# A minibinder against a bacterial cyclic nucleotide-binding domain

The starting design is a helical minibinder of 68 residues, and its target is a bacterial cyclic nucleotide-binding domain-containing protein.

Target sequence: MLSVRKILILKKVPLFKDMTADALSILSSIAEEKVFGKSNQVFEKGDQGSSLYIIIDGSIRIHDAYDVQKASKTLAILKEGDFFGELSILGNESRSASATAVDDSVLLEIGQEPFHRMLMENFDLSKNLISTLADRIRQLTNKLQD

Starting design: SRAERQAARVLASLQRQIQPVVRRARPDSPVGIQAREIARFLESLRGSRVPTRLATGVFENEERRRAQ

Backbone model:
């Protein structure tokens, strides 16, 4: 029951588009459910990233956080089906921003090592990652022109 | 190799596409911060075997499609 629910959610994530049922089953088995209450921090800018996260319920604010006395600058609000934290674990770098739950949220956490293995073994995942980066570059270019 | 050269061209193309955004966006804006993160990531992939393998899947799919 829970594994089937995870697979159905993972199928909707663009990063996992066209992946086989077997590959999605493996992703489901390595993904750990994590619950974050409203306003709880998922990670902080500067942390050494070891996981990526997929939002299955709720919403996450990506922000630049050093000012405890006022709201930090919001970079993005992410919702169900969105993912984050992937660039730091793929680049083996510290987190470039903080992530905090806006509402009570449920995330799937995938560790760096299992994700790298999936990436090396699955052509569709590799293709989707490159396509995702290209789409993000295009979106940022468009926003700059606005 | 041929696959390595093609992967390098794809990564270089993405790096060329993001650089105007990095240069023109305010550094502290959401667009500027995100563009710099992508640029750093693409730079970290330069010369690495792992990044080459990331791109190999795309090239192998294209070769199979053309061979059909």
């Amino acid at each position: 029951m829970l594994s089937v629910r995870k697979i159905l959610i993972l199928k909707k994530v663009p990063l996992f588009k066209d992946m086989t049922a077997d590959a999605l089953s493996i992703l489901s088995s390595i993904a750990e459910e994590k619950v974050f209450g409203k306003s709880n921090q998922v990670f902080e800018k500067g942390d050494q990233g070891s996981s990526l996260y997929i939002i299955i319920d709720g919403s996450i604010r990506i922000h630049d956080a050093y000012d405890v006395q006022k709201a930090s600058k919001t970079l993005a609000i992410l919702k169900e089906g969105d993912f984050f934290g992937e660039l730091s674990i793929l680049g083996n770098e510290s987190r470039s921003a903080s992530a905090t739950a806006v509402d009570d949220s449920v995330l799937l956490e995938i560790g760096q090592e299992p994700f790298h293995r999936m990436l090396m073994e699955n052509f569709d995942l590799s293709k989707n990652l490159i396509s995702t980066l290209a789409d993000r570059i295009r979106q940022l270019t468009n926003k700059l022109q606005d | 190799s041929r696959a390595e050269r093609q992967a390098a061209r794809v990564l270089a193309s993405l790096q060329r596409q993001i650089q105007p955004v990095v240069r023109r966006a305010r550094p502290d804006s959401p667009v500027g911060i995100q563009a710099r993160e992508i640029a750093r990531f693409l730079e970290s992939l330069r010369g690495s075997r792992v990044p080459t393998r990331l791109a190999t899947g795309v090239f192998e799919n294209e070769e199979r499609r053309r061979a059909q």

The binder's first helix lies along the target helix that carries A134, I137, T141 and L144. Its second helix runs from target L75 and L140 toward target L87, L90 and L133, with polar links to target S96 and E93. Its third rests against target L119, M120, F123 and I130.

The structures and effects on binding described here are a prediction model's estimates, presumably sensible but not measured. Each variant is built on, and compared with, the best design so far, called the reference.

## Q17V/E37I

Q17, in helix 1, only grazes target I137 and T141. E37, in helix 2, lies against target L87 and hydrogen-bonds to target S96. The pair of changes is predicted to impair binding. V17 settles onto target I137, but I37 cannot hydrogen-bond to target S96 and loses target L87. Binder D28 and R40 also lose their salt bridges to target K73 and E93, so the added nonpolar contact probably fails to repay the lost polar ones.

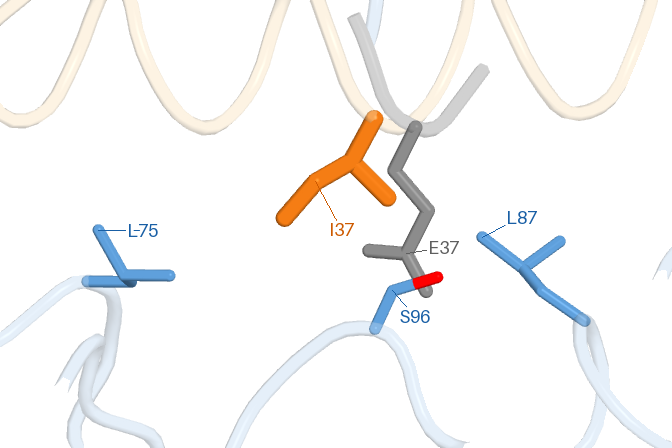
E37I beside target L75, L87 and S96, with the old side chain gray, the new one orange and target residues blue. The close-ups each come from a single predicted structure, whose polar contacts are dashed; the text goes by what most predictions agree on, which may be fewer bonds.

## I18F/E37H

I18 rests on target I137 from helix 1, while E37 meets target L87 and S96. This variant is expected to be a much weaker binder, and the model cannot place it reliably. Phenylalanine may be too bulky at 18, or histidine a poor substitute for the carboxylate at 37.

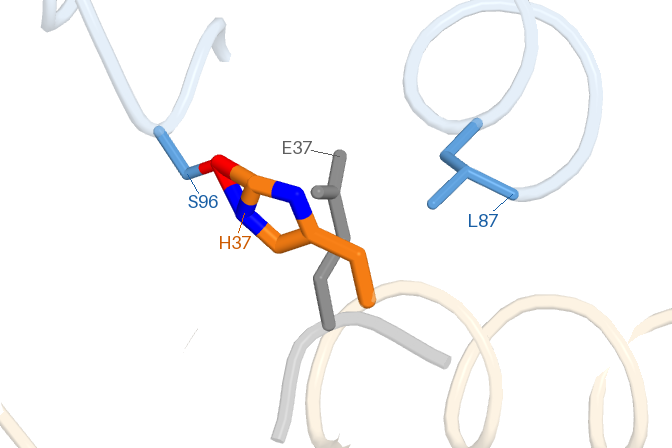
E37H with target L87 and S96.

## I33L/L54T

I33, in helix 2, covers target L75, and L54, in helix 3, reaches target L119 and L129. The predicted effect is negative. L33 only brushes target L75, T54 keeps no steady contact, and binder V50 and E60 let go of target M120 and F123. Threonine is probably too short and polar for this patch, though both changes give up contact.

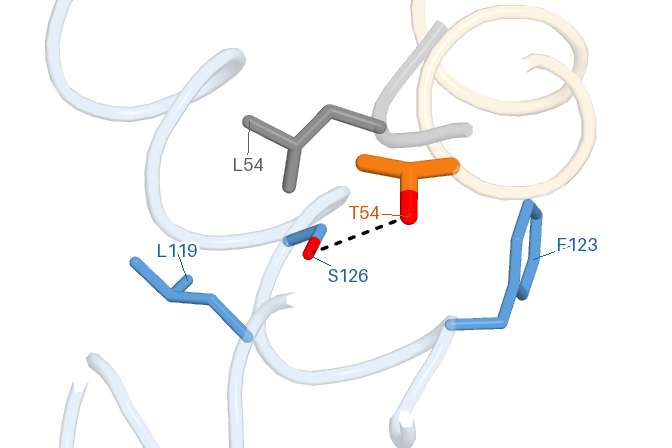
L54T near target L119, F123 and S126, with the old binder laid onto the new pose.

## I38R/R40D

Both positions are in helix 2, where I38 touches target I137 and R40 forms a salt bridge with target E93. Binding is predicted to be severely impaired, and no dependable pose emerges. Either change could be responsible: one brings a charge to a hydrophobic surface, and the other sets an acid opposite an acid.

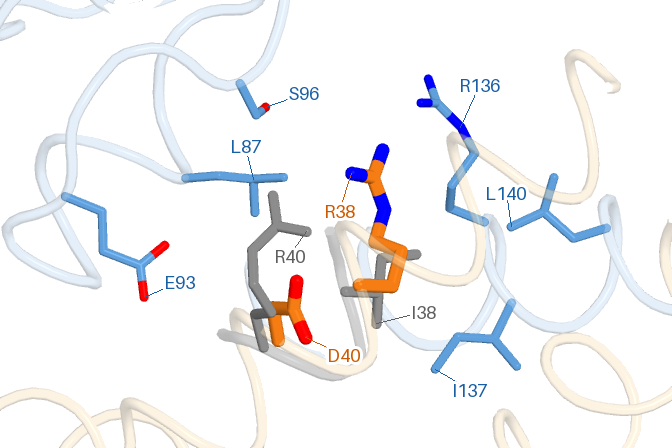
I38R and R40D among target L87, E93, S96, R136, I137 and L140.

## I18V/A35F

I18 contacts target I137, and A35, in helix 2, is just within reach of target L140. The predicted effect is strongly negative, with the binder's position left uncertain. Valine removes only a methyl group, whereas phenylalanine adds a whole ring, so crowding at 35 is the likelier cause.

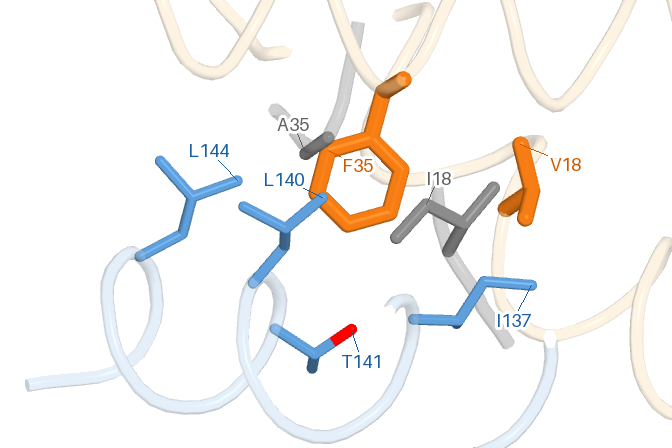
A35F and I18V with target I137, L140, T141 and L144.

## S48A/R53E/N61D

All three lie in helix 3. S48 has no lasting target contact, R53 leans on target M120, and N61 skims target F123, D124 and K127. The variant is expected to be a weaker binder. A48 stays clear of the target, E53 only grazes target M120 and E121, and D61 only target K127. Binder P51 gains target M120 while binder L54 loses target L119, which suggests a less favorable seat for the helix.

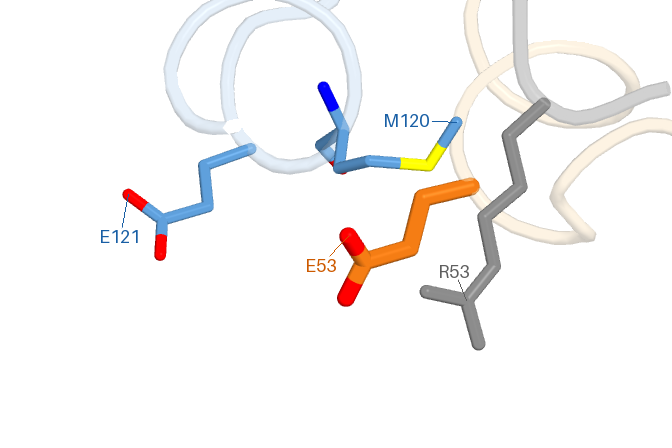
R53E near target M120 and E121, with the old binder laid onto the new pose.

## I18V/P20A

I18 sits on target I137, and P20, also in helix 1, has a faint contact with target L144. Together the changes are predicted to improve binding, and this variant becomes the reference. V18 keeps target I137, while A20 makes no steady contact. Binder V31, Q34 and S44 gain target L144, L75 and L90 respectively, although binder V21, V50 and L54 each lose some contact. Removing a proline may let helix 1 form more regularly, but neither change is tested alone.

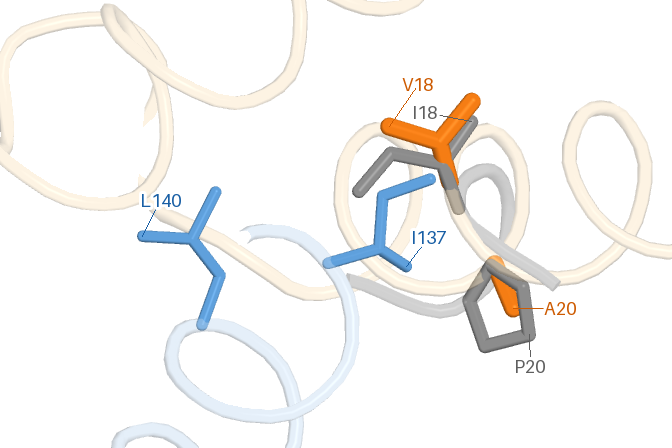
I18V and P20A with target I137 and L140.

## V21L/R24D/P30R

In helix 1, V21 touches target T141 and L144, and R24 lies along target L144. P30, early in helix 2, meets target K73 and L75. This combination is expected to be a far weaker binder. L21 reaches target I137, L140 and T141 but leaves target L144, which D24 hardly touches and binder V31 also loses. R30 keeps only target L75. Uncovering target L144 probably costs something, as may placing arginine near a target lysine.

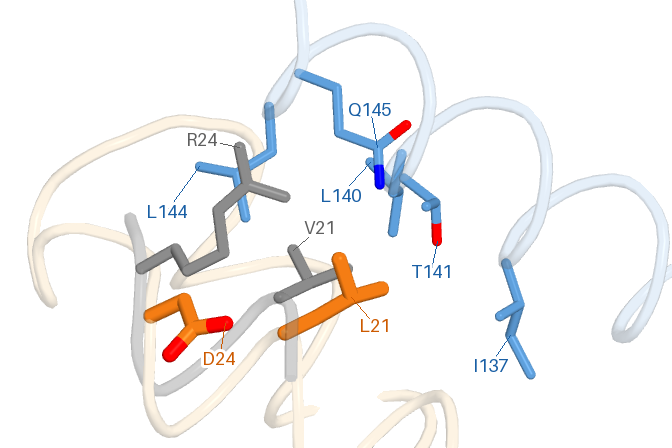
V21L and R24D with target I137, L140, T141, L144 and Q145.

## A25L/E37T

A25, in the loop after helix 1, lightly touches target L144. E37 contacts target L87 and hydrogen-bonds to target S96. The changes are predicted to impair binding sharply, leaving no trustworthy pose. Threonine may be too short to replace glutamate, though leucine could also disturb the loop.

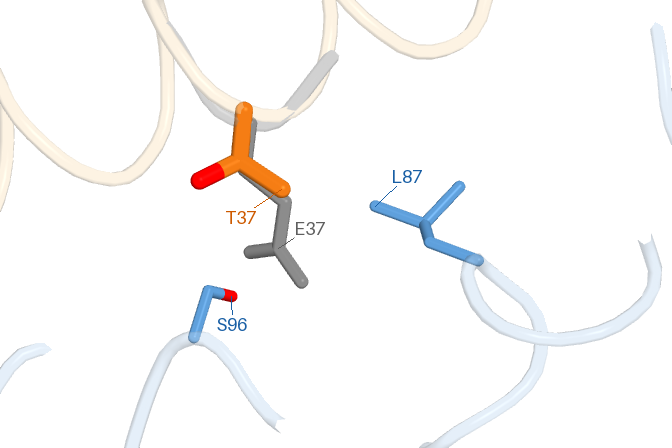
E37T near target L87 and S96, with the variant laid onto the earlier design's pose.

## A35I/F41R

A35 grazes target L140, while F41, in helix 2, nestles among target L87, I89, L90, L129 and L133. Here the predicted effect is strongly negative, and the model finds no convincing arrangement. Burying arginine in that hydrophobic pocket is likely to be costly, and isoleucine may crowd position 35.

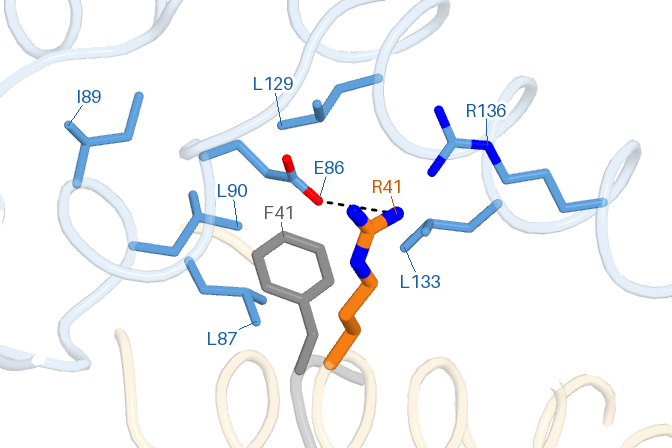
F41R among target E86, L87, I89, L90, L129, L133 and R136.

## L14V/R40G

L14, in helix 1, covers target A134 and I137, and R40 pairs with target E93. A much weaker binder is expected, and its placement is unresolved. Valine shortens the reach of position 14, while glycine removes the salt bridge and tends to destabilize a helix.

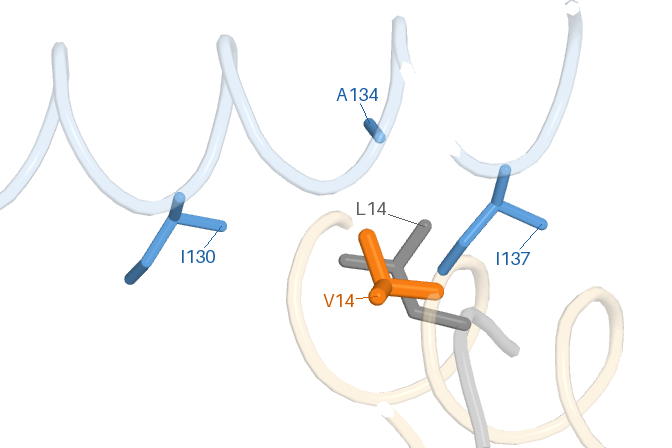
L14V with target I130, A134 and I137.

## Q34Y/L42Y

Q34, in helix 2, lies between target L75 and L140 and hydrogen-bonds to the backbone of target L75. L42 only skims target L133 and I137. The two tyrosines are predicted to impair binding greatly, and the complex has no reliable pose. Their rings may not fit, and tyrosine is unlikely to reproduce the glutamine's hydrogen bond.

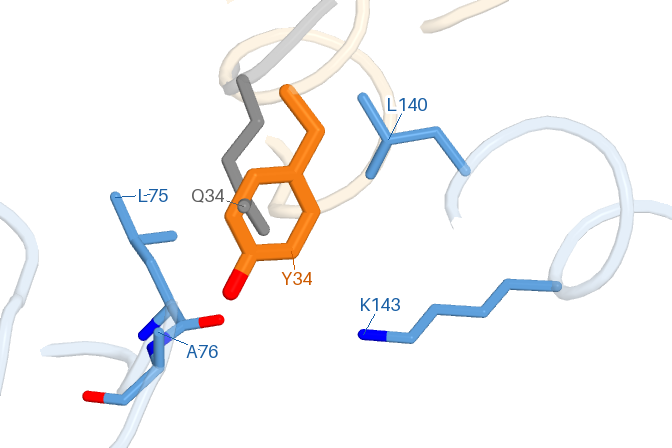
Q34Y near target L75, A76, L140 and K143, with the variant laid onto the earlier design's pose.

## L14I/F41L

L14 meets target A134 and I137, and F41 occupies the pocket around target L87, L90 and L133. The predicted effect is heavily negative, with no credible bound position. Both replacements remain hydrophobic, so shape probably matters: leucine may underfill the pocket, or isoleucine's branching may suit position 14 poorly.

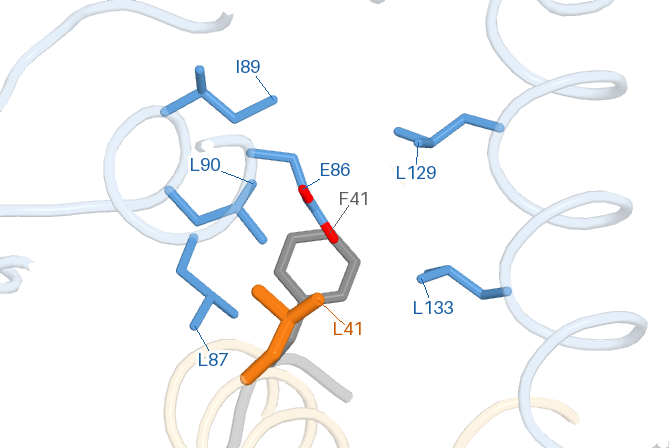
F41L among target E86, L87, I89, L90, L129 and L133.

## V18E/Q34E/F41R

V18 touches target I137, Q34 bonds to the backbone of target L75, and F41 fills the leucine-lined pocket. The variant is expected to be a far weaker binder, and the model cannot dock it with confidence. All three changes put charges against largely nonpolar surfaces, and glutamate at 34 also lacks glutamine's hydrogen-bond donor. Their shares of the loss cannot be separated.

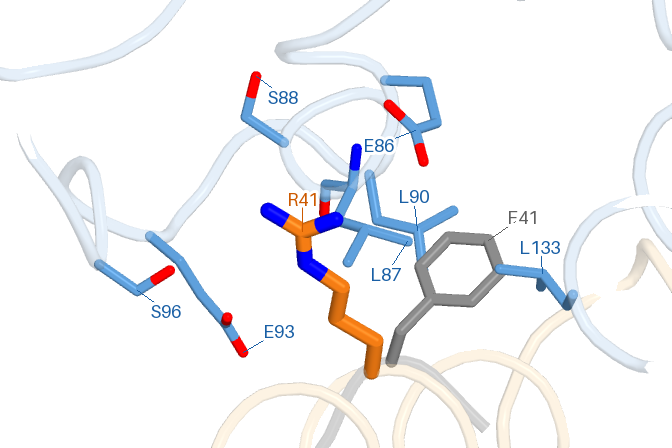
F41R near target E86, L87, S88, L90, E93, S96 and L133, with the variant laid onto the earlier design's pose.

## V21I/P51F

V21 contacts target T141 and L144, and P51, in helix 3, just brushes target M120. The predicted effect is positive, so both changes enter the reference. I21 keeps the old contacts and adds target I137 and L140. F51 has no steady target contact, although binder N61 gains target F123. Fuller coverage of the target helix is a plausible reason, and losing a proline may also steady helix 3.

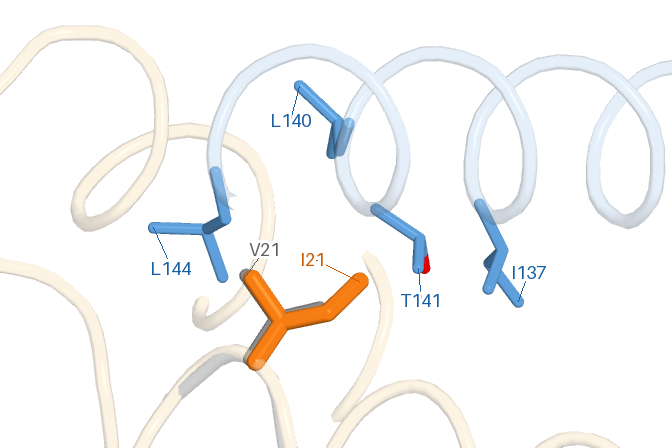
V21I with target I137, L140, T141 and L144.

## L45D/R53E/N61D

Along helix 3, L45 touches target L90 and I130, R53 touches target M120 and F123, and N61 touches target F123. These changes are predicted to improve binding greatly, and the variant becomes the reference.

D45 makes no steady contact, E53 retains target M120, and D61 retains target F123. Binder I38, R40 and F41 gain contact with target L133, E93 and G91 respectively, while binder V18, R49 and L54 lose some. Binder F51 now lies against target I130 and L133. The new acids' own contacts do not explain the gain, but helix 3 may have reseated, with F51 taking over from L45. R53E/N61D was part of an unfavorable variant earlier, so L45D or the intervening changes probably make the difference.

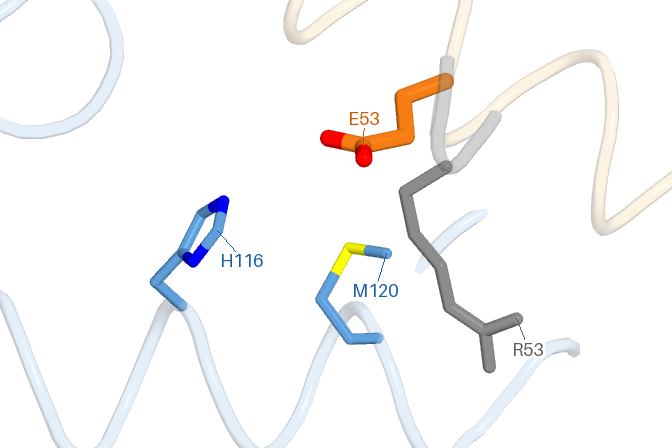
R53E near target H116 and M120, with the old binder laid onto the new pose.

## I21V/F51L

I21 spans target I137, L140, T141 and L144, and F51 contacts target I130 and L133. Predicted binding is essentially unchanged, and the reference stays. V21 loses target I137, but binder V18 picks it up, and L51 keeps only target I130. Both positions seem to tolerate a somewhat smaller hydrophobic residue, perhaps because neighbors compensate.

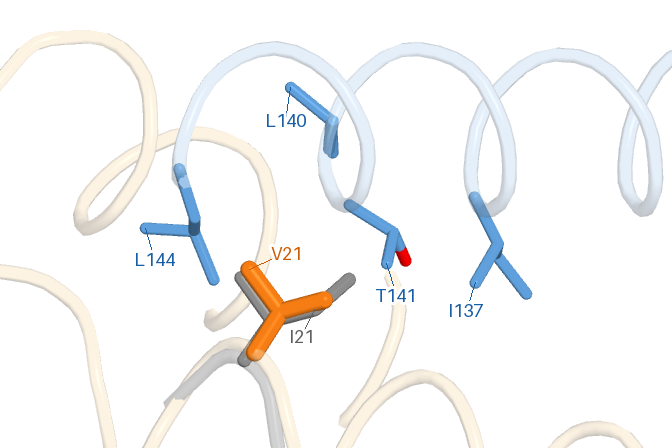
I21V with target I137, L140, T141 and L144.

## V31A/I38M

In helix 2, V31 meets target L140, K143 and L144, and I38 meets target L133 and I137. The variant is expected to bind about as well as the reference, and is not carried forward. A31 only grazes target L140, while M38 keeps both contacts and extends to target L87. The gain at one position may offset the loss at the other.

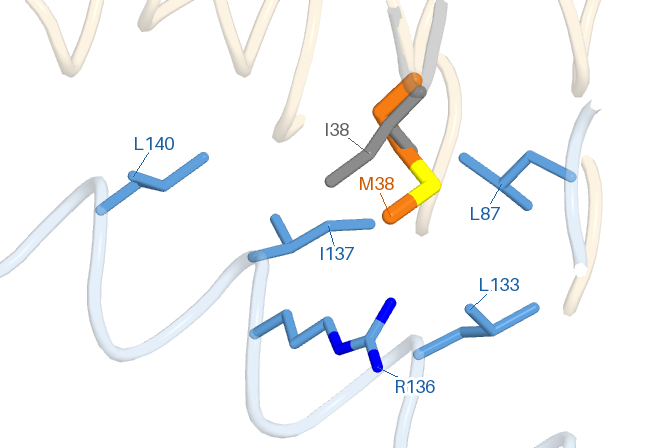
I38M among target L87, L133, R136, I137 and L140.

## The final design and what the target wants

The best design overall carries I18V/P20A/V21I/L45D/P51F/R53E/N61D. It is expected to be a much stronger binder than the starting design, and its interface is modelled with confidence.

Final sequence: SRAERQAARVLASLQRQVQAIVRRARPDSPVGIQAREIARFLESDRGSRVFTELATGVFEDEERRRAQ

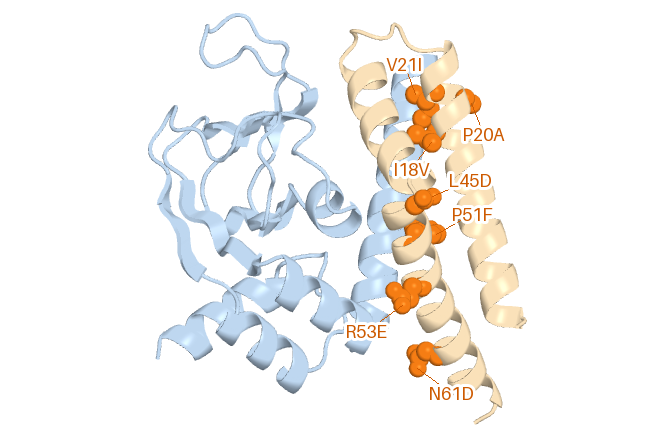
The final complex, with the target pale blue, the binder pale orange and side chains that differ from the start as orange spheres.

The predictions favor a well-fitted hydrophobic face against the target helix running from I130 to L144. Binder L14 covers target A134 and I137, isoleucine or valine at 21 reaches target T141 and L144, and isoleucine or methionine at 38 covers target L133 and I137. Binder F41 fills the pocket at target L87, L90 and L133, and every variant that replaces it is predicted to be far weaker. In helix 3, phenylalanine or leucine at 51 suits target I130, and leucine at 54 reaches target L119.

Around this core, the predictions favor keeping binder Q34 for the backbone of target L75, binder E37 for target S96, and binder R40 for target E93. Acids are accommodated at binder positions 45, 53 and 61 in the final arrangement, where binder E62 also pairs with target K127.

The changes to avoid appear to be charges at binder positions 18, 38 and 41, added bulk at 35, branching near the backbone at 14, and reduced coverage of target L144. Every variant alters several residues, so these preferences are inferences, and those for helix 3 seem especially dependent on the surrounding sequence.